User: The target is DNA damage-inducible protein I from Enterobacterales, and the binder is an antibody Fv, numbered sequentially along each chain.

Target: MRVEVTIDKTKPPPSGAIEALTIELSKRVNRQFPDAVIQVRYASANGLSVLRGRKTDRDLIEEIRQETWESADEWFSTE

Starting Fv: VH: QVQLVQSGAEVKKPGSSVKVSCKASGGFFDYLNIHWVRQAPGQGLEWIGRILLVIGQTNYNQKFKGRATITADKSTSTAYMELSSLRSEDTAVYYCANMMIRSESSRDYWGQGTLVTVSS VL: QIQLTQSPSSLSASVGDRVTITCSASSSVRHMYWYQQKPGKAPKAWIYYTDKLASGVPSRFSGSGSGTDYTLTISSLQPEDFATYYCQQLQDLPKTFGGGTKVEIK

Predicted structure:
Amino acid sequence: MRVEVTIDKTKPPPSGAIEALTIELSKRVNRQFPDAVIQVRYASANGLSVLRGRKTDRDLIEEIRQETWESADEWFSTE
Amino acid sequence: QVQLVQSGAEVKKPGSSVKVSCKASGGFFDYLNIHWVRQAPGQGLEWIGRILLVIGQTNYNQKFKGRATITADKSTSTAYMELSSLRSEDTAVYYCANMMIRSESSRDYWGQGTLVTVSS
Amino acid sequence: QIQLTQSPSSLSASVGDRVTITCSASSSVRHMYWYQQKPGKAPKAWIYYTDKLASGVPSRFSGSGSGTDYTLTISSLQPEDFATYYCQQLQDLPKTFGGGTKVEIK
């Protein structure tokens, strides 16, 4: 399973966000999908793509992605 | 700790618009997930929408699509919710909140509420 | 959209009673969240992740459930527990609340 997350490059998050999100999202997704590979990159829009996953797997990963961003003040610190 | 302070009560006529402000202090504004929730007198809680500030993403309850607009100004650490084409049923207390989905060390932070009264 | 149905809508009980509030979801959710709201005040986070008490919540409160059926329980009702309790799901958009359960002390 491969998971691609895109971040809208016209609304960039703080420096280091790609790396930090890749780490945190991989940790959370790997709890349910140990063999999943997560890639985060900039693109023209925010998005999620799941290769070699079921629709229910994609729905769960989308929920995990939303939860990860919604808790960014807990895991993404510049201090 | 985060503190959310909202603008004061407003009285509006039907068909007009209202813009409620929510100023944050005591944390990094850019990492907040700001939700807007309203409560009509004697009624339950209703989710309007949110802004996920770290990536600039907004989501709206379909019930308010086309009428609600959520924005933020990072330079003043302030979020805004604007509701247009007001009706009497829009009379409610409007809250902003930083809702937490998972945290042992963090708490929900709610503004004090802003009463918006829509009357002819 | 996930609809949440709370039961009962209101209840009246004596100090010391065991009180149970239910929240039923229209489709399965992984967790339920609970808020306490007193008149004239903003809601307060009360229970998160189904069964974890928010900071400062007395141990007489507990949460449980899975799938579509969740509960908030007060083991021994106290006068300060007079409030309205709301369940909320945070899994799907729109984020939805239950209709609330008003708890009154006899």

Model: Every structure and change in binding described here is a prediction, with no measurement behind it.

User: What does VH N33D with VH R102Y do?

Model: The pair is predicted to destabilize the complex greatly. In the parent sequence, VH N33 grazes target E70, and VH R102 lies near the like charges of target R28 and R31. An aspartate might repel target E70, but the variant cannot be placed reliably, and neither edit can be blamed alone.

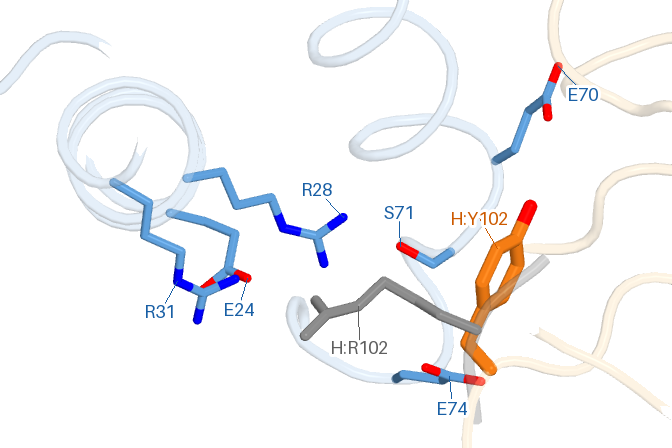
VH R102Y overlaid on the parent pose near target R28, R31 and E70, with the old side chain gray, the new orange and target residues blue. These views use one predicted model apiece and draw its polar contacts as dashes; some don't hold up in repeat predictions, and the text doesn't count them.

User: And VL Q91K?

Model: Predicted affinity is about unchanged, so the parent sequence stays. The CDR-L3 glutamine rests against target E63; lysine keeps that contact and adds a salt bridge, without evident benefit.

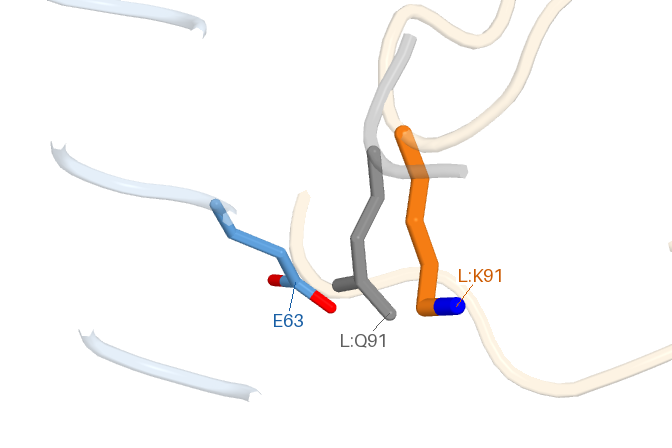
VL Q91K beside target E63.

User: What about VH V54I?

Model: Predicted affinity rises sharply, and this becomes the parent sequence. In CDR-H2, valine meets target W69, while isoleucine also reaches F76. Its extra carbon probably fills hydrophobic space between these aromatic residues. Elsewhere, VH Y31 leaves target P14 for A72 and a hydrogen bond to the F76 backbone. VH R102 moves away from target R31 and against E67, and VL K95 loses its salt bridge to target E70.

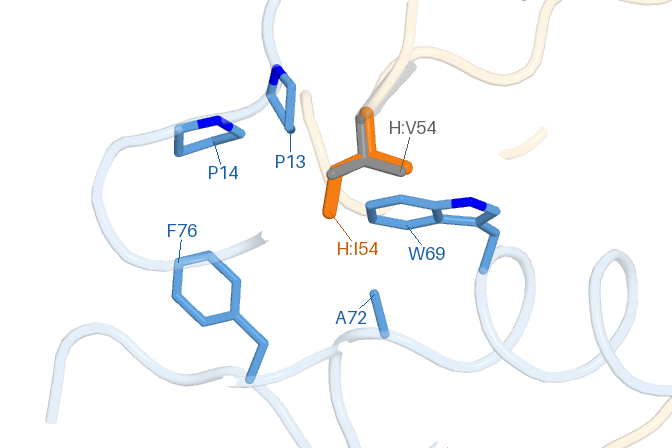
VH V54I among target P14, W69, A72 and F76.

User: How does VH I54V with VH Q57N fare?

Model: It scores far below the parent sequence. The edits remove the isoleucine lying against target W69 and F76 and shorten the glutamine that hydrogen-bonds to target Q66. No dependable structure emerges, though the earlier result at VH 54 suggests that returning to valine accounts for much of the loss.

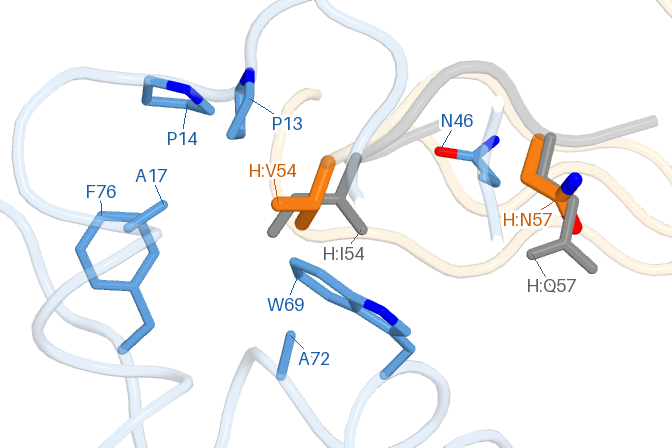
VH I54V and VH Q57N with target N46, W69 and F76.

User: What happens with VH N33R and VH G56Q?

Model: Together they are expected to hurt. In CDR-H1, VH R33 keeps the asparagine's contact with target E70 and adds a hydrogen bond to its backbone. VH Q56 leans on target K11, which glycine only skims. However, VH Q57 loses its hydrogen bond to target Q66, which may outweigh those additions.

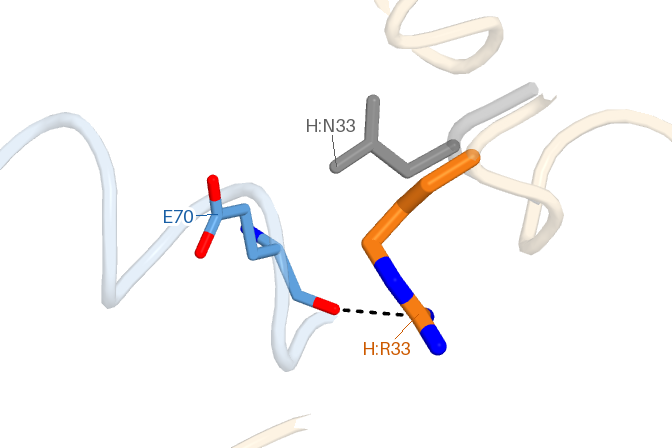
VH N33R beside target E70.

User: And VH N33V alone?

Model: Predicted affinity falls. Valine still touches target E70, but the bond between VH Q57 and target Q66 again disappears. A small, neutral, polar side chain may suit this spot beside a glutamate better than a hydrophobic or long charged one.

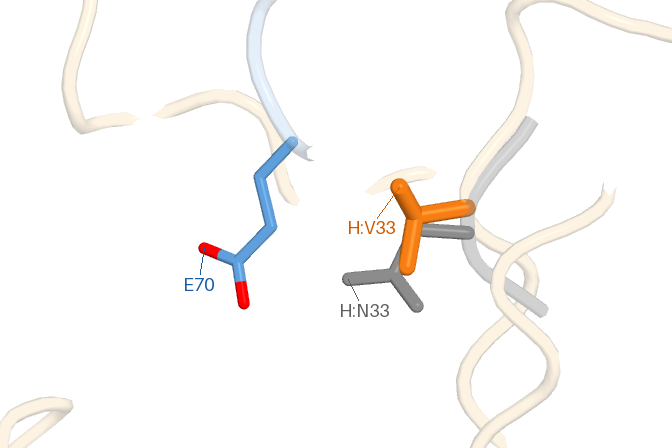
VH N33V next to target E70.

User: What about VH G56W with VL R30Y?

Model: This variant scores level with the parent sequence and is not kept. The tryptophan settles against target K11. In CDR-L1, tyrosine retains the arginine's contact with target L60 and E63 but gives up the salt bridge to E63. Added packing may offset the lost charge pair.

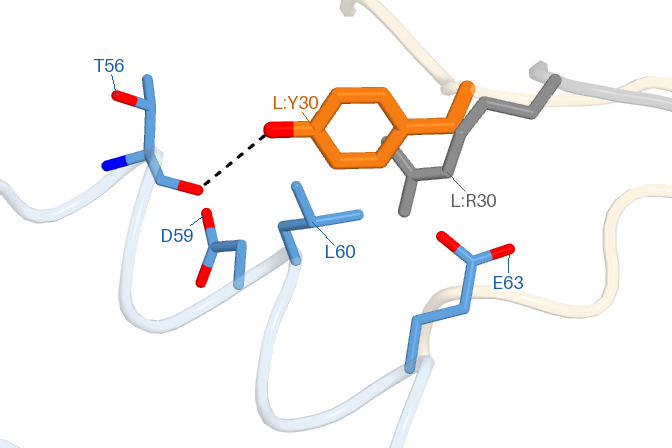
VL R30Y near target D59, L60 and E63.

User: How about VH R102F with VL R30S?

Model: A large drop in affinity is predicted. In the parent sequence, VH R102 in CDR-H3 forms salt bridges with target E67 and E70, and VL R30 with target E63. Stripping positive charge from opposite this acidic helix is a plausible cause, although the variant's pose is too uncertain to read.

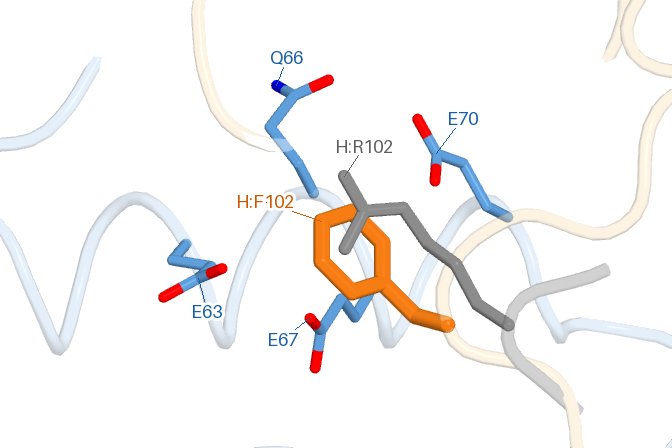
VH R102F overlaid on the parent pose near target E63, E67 and E70.

User: What does VH S103N do?

Model: It is expected to make little difference, and serine stays. Either side chain hydrogen-bonds to target E74, so these small polar residues seem interchangeable, even though VH R102 packs less against target E67.

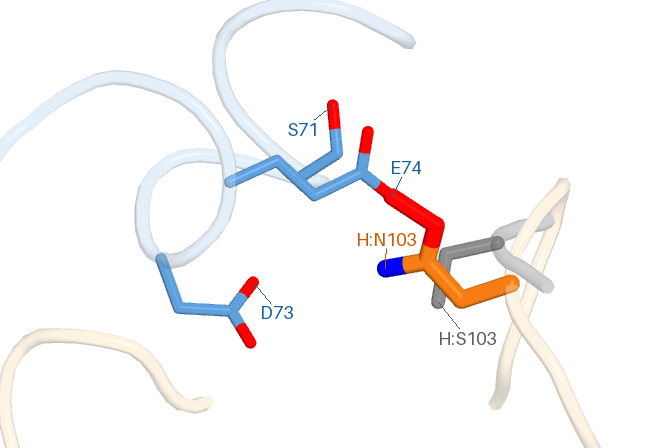
VH S103N with target S71, D73 and E74.

User: And VH Y31R?

Model: Predicted affinity holds steady, so tyrosine remains. Arginine preserves the contacts with target A72, D73 and the F76 backbone, adding packing against F76 and a hydrogen bond to the T78 backbone. VH Q57 loses its bond to target Q66, perhaps cancelling the gain.

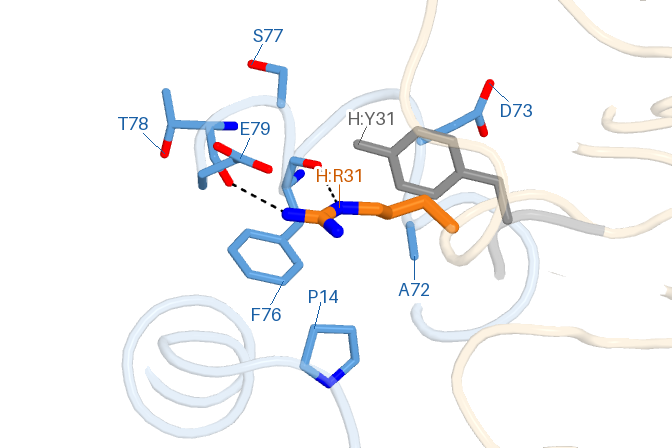
VH Y31R among target A72, D73, F76 and T78.

User: What comes of VH M100S with VL R30L?

Model: These edits are predicted to destabilize the complex. VH M100 only brushes target E70 and D73, and serine just brushes E70. The clearer change is at VL 30, where leucine makes no lasting contact in place of arginine's packing on target L60 and salt bridge to E63. That loss may matter more, but it is not isolated.

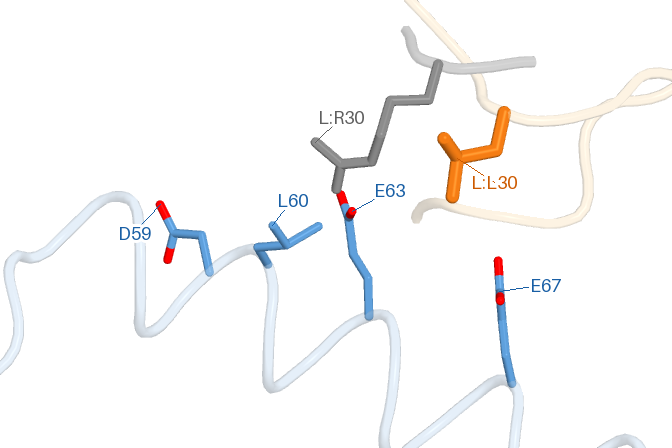
VL R30L near target L60, E63 and E67.

User: And VH S103R with VL R30L?

Model: The combination scores below the parent sequence. VH R103 turns a hydrogen bond with target E74 into a salt bridge, while VL L30 lies against target D59, L60 and E63 with no charge to offer. VH R50 and VH Q57 also lose their hydrogen bonds to target Q66. The new bridge apparently cannot repay these losses.

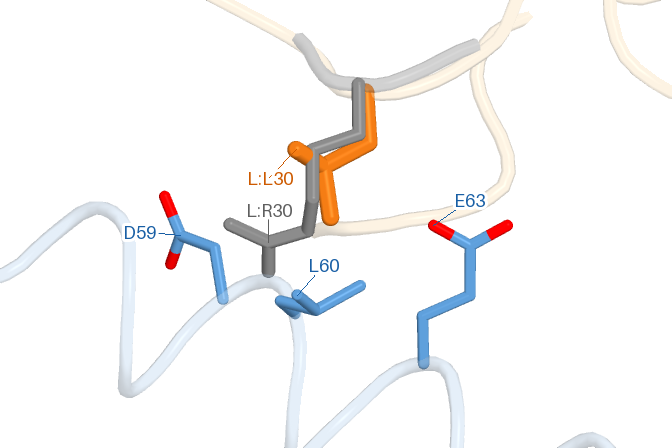
VL R30L near target D59, L60 and E63, with the parent overlaid on the variant's pose.

User: What about VH R102K?

Model: It is expected to hurt. Lysine keeps the charge but loses arginine's salt bridges to target E67 and E70, ending up near the positive target R31. Arginine's reach and broad guanidinium group probably matter as well as its charge.

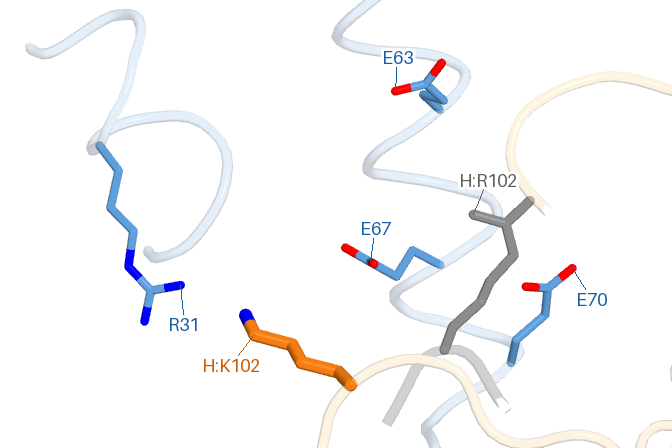
VH R102K with target R31, E67 and E70.

User: How does VH Q57E do?

Model: This edit is predicted to stabilize the complex and joins the parent sequence. It exchanges a hydrogen bond to target Q66 for a salt bridge with target R65. That attraction seems to outweigh having the negative target E62 nearby.

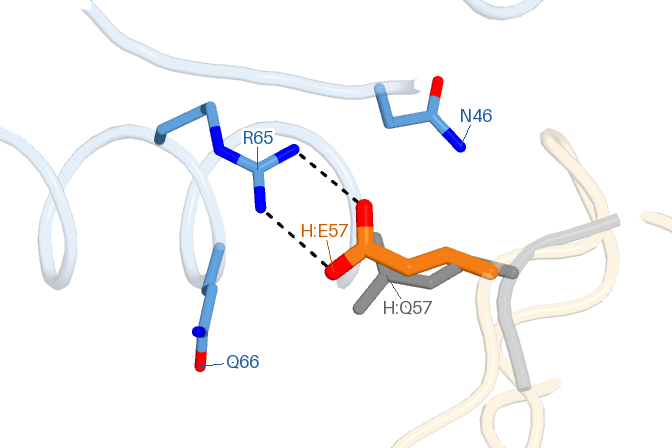
VH Q57E near target N46, R65 and Q66.

User: What of VH L52I with VL Q91K?

Model: The pair scores above the parent sequence, and both edits are carried forward. Isoleucine covers target W69 and E70 as leucine does, while lysine converts a marginal contact with target E63 into a salt bridge. VH N33 gains a hydrogen bond to the target E70 backbone, VH I54 reaches target A72, and VH R102 switches from target E67 and E70 to E74. VL Q91K alone is neutral in the starting design, so the gain could come from VH L52I, the combination or the changed background.

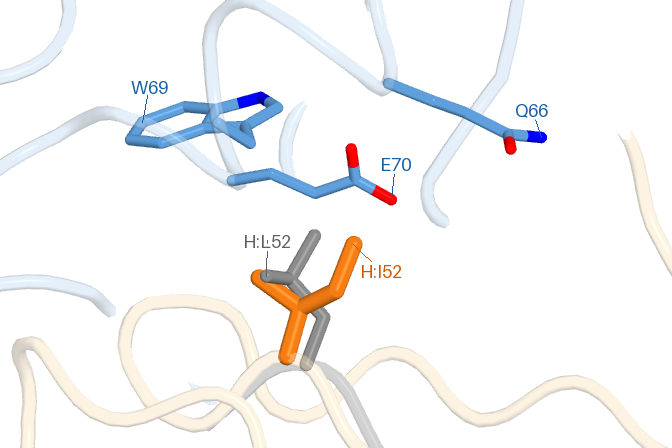
VH L52I beside target Q66, W69 and E70.

User: And VH N59T with VL K91R?

Model: Predicted affinity falls. VH 59 stays at the fringe of target Q66 with either residue. VL R91 touches target E63 but lacks lysine's salt bridge, which may be the cost, though the edits are not separated.

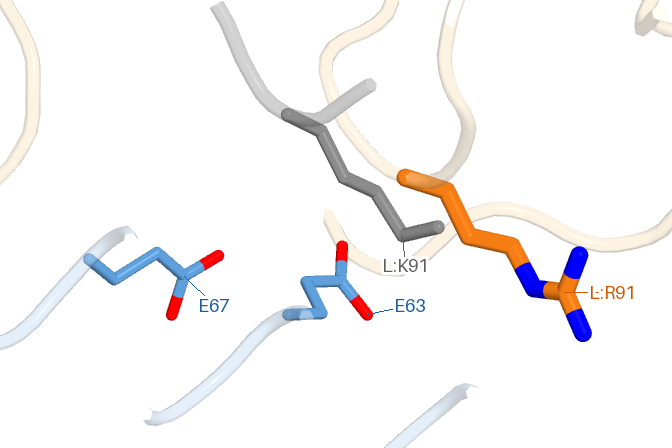
VL K91R near target E63 and E67.

User: What happens with VH I52F and VH M100H?

Model: They are expected to hurt. Phenylalanine keeps the contacts with target W69 and E70 and extends to Q66, whereas histidine has only glancing contact with target E70 and D73 in place of methionine's packing on E70. VH F28 also leaves target T78. One or both rings may fit less well than the aliphatic side chains.

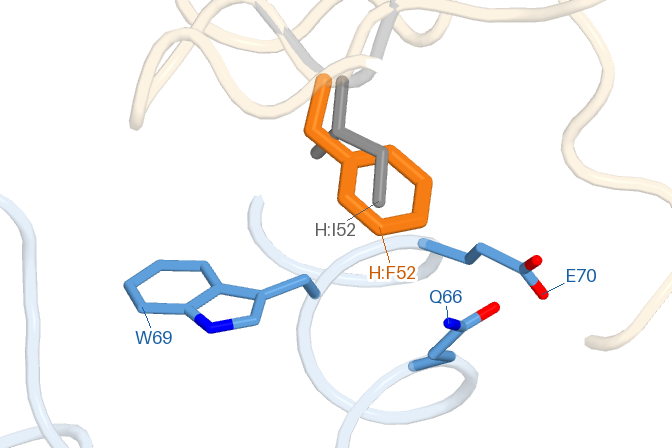
VH I52F with target Q66, W69 and E70.

User: How about VH I55M?

Model: It scores below the parent sequence. Isoleucine sits against target W69, and methionine additionally reaches target I7, P13 and L21. Yet VH I54 loses contact with target W69, and VH I52 with target E70. The longer side chain may gain its reach by disturbing its neighbours.

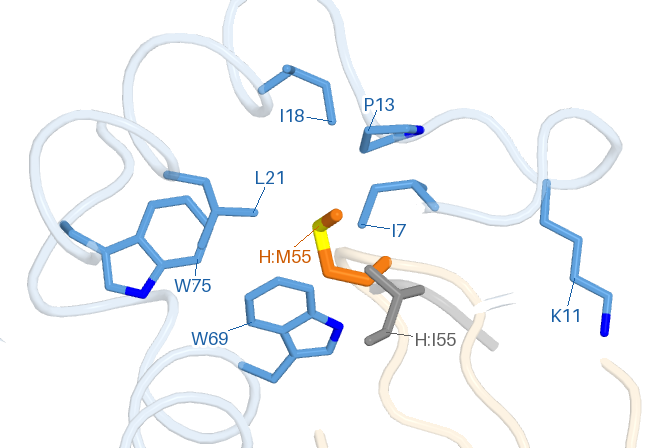
VH I55M among target I7, P13, L21 and W69.

User: Which design ranks highest, and what does this target want from a binder?

Model: The design carrying VH L52I, VH V54I, VH Q57E and VL Q91K ranks highest, with predicted affinity far above the start.

Its sequence: VH: QVQLVQSGAEVKKPGSSVKVSCKASGGFFDYLNIHWVRQAPGQGLEWIGRIILIIGETNYNQKFKGRATITADKSTSTAYMELSSLRSEDTAVYYCANMMIRSESSRDYWGQGTLVTVSS VL: QIQLTQSPSSLSASVGDRVTITCSASSSVRHMYWYQQKPGKAPKAWIYYTDKLASGVPSRFSGSGSGTDYTLTISSLQPEDFATYYCQQLKDLPKTFGGGTKVEIK

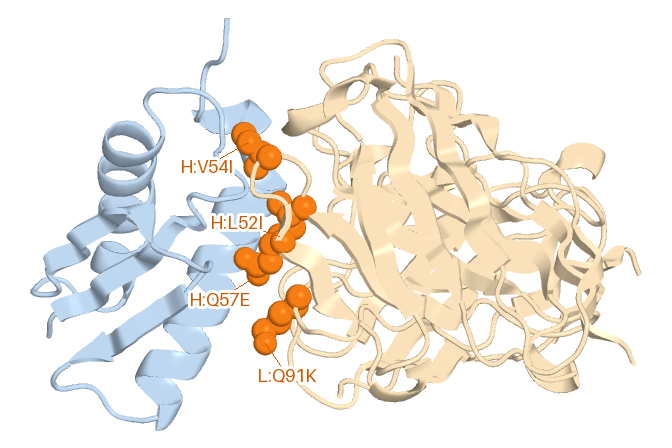
The whole complex, with the target pale blue, the binder pale orange and side chains that differ from the start as orange spheres.

The predictions favor branched hydrophobic side chains around target W69, with isoleucine at VH 52, 54 and 55. VH I54, which also meets target P14, A72 and F76, gives the largest isolated gain.

Around that patch, they favor charges matched to the target's mostly acidic helix: VH R50 opposite target E70, VH R102 opposite E74, VL R30 opposite E63 and E67, and VL K91 opposite E63. Target R65 instead suits an acidic partner, VH E57. Asparagine is preferred at VH 33, while VH 31 accepts tyrosine or arginine against the target backbone, and VH 103 serine or asparagine.

The predictions disfavor valine at VH 33 or 54, methionine at VH 55 and lysine at VH 102. Evidence from paired edits alone also cautions against rings at VH 52 and 100, leucine or serine at VL 30, and arginine at VL 91. Neither an unchanged charge nor extra contacts ensures that predicted binding holds, particularly when neighbouring interactions are lost.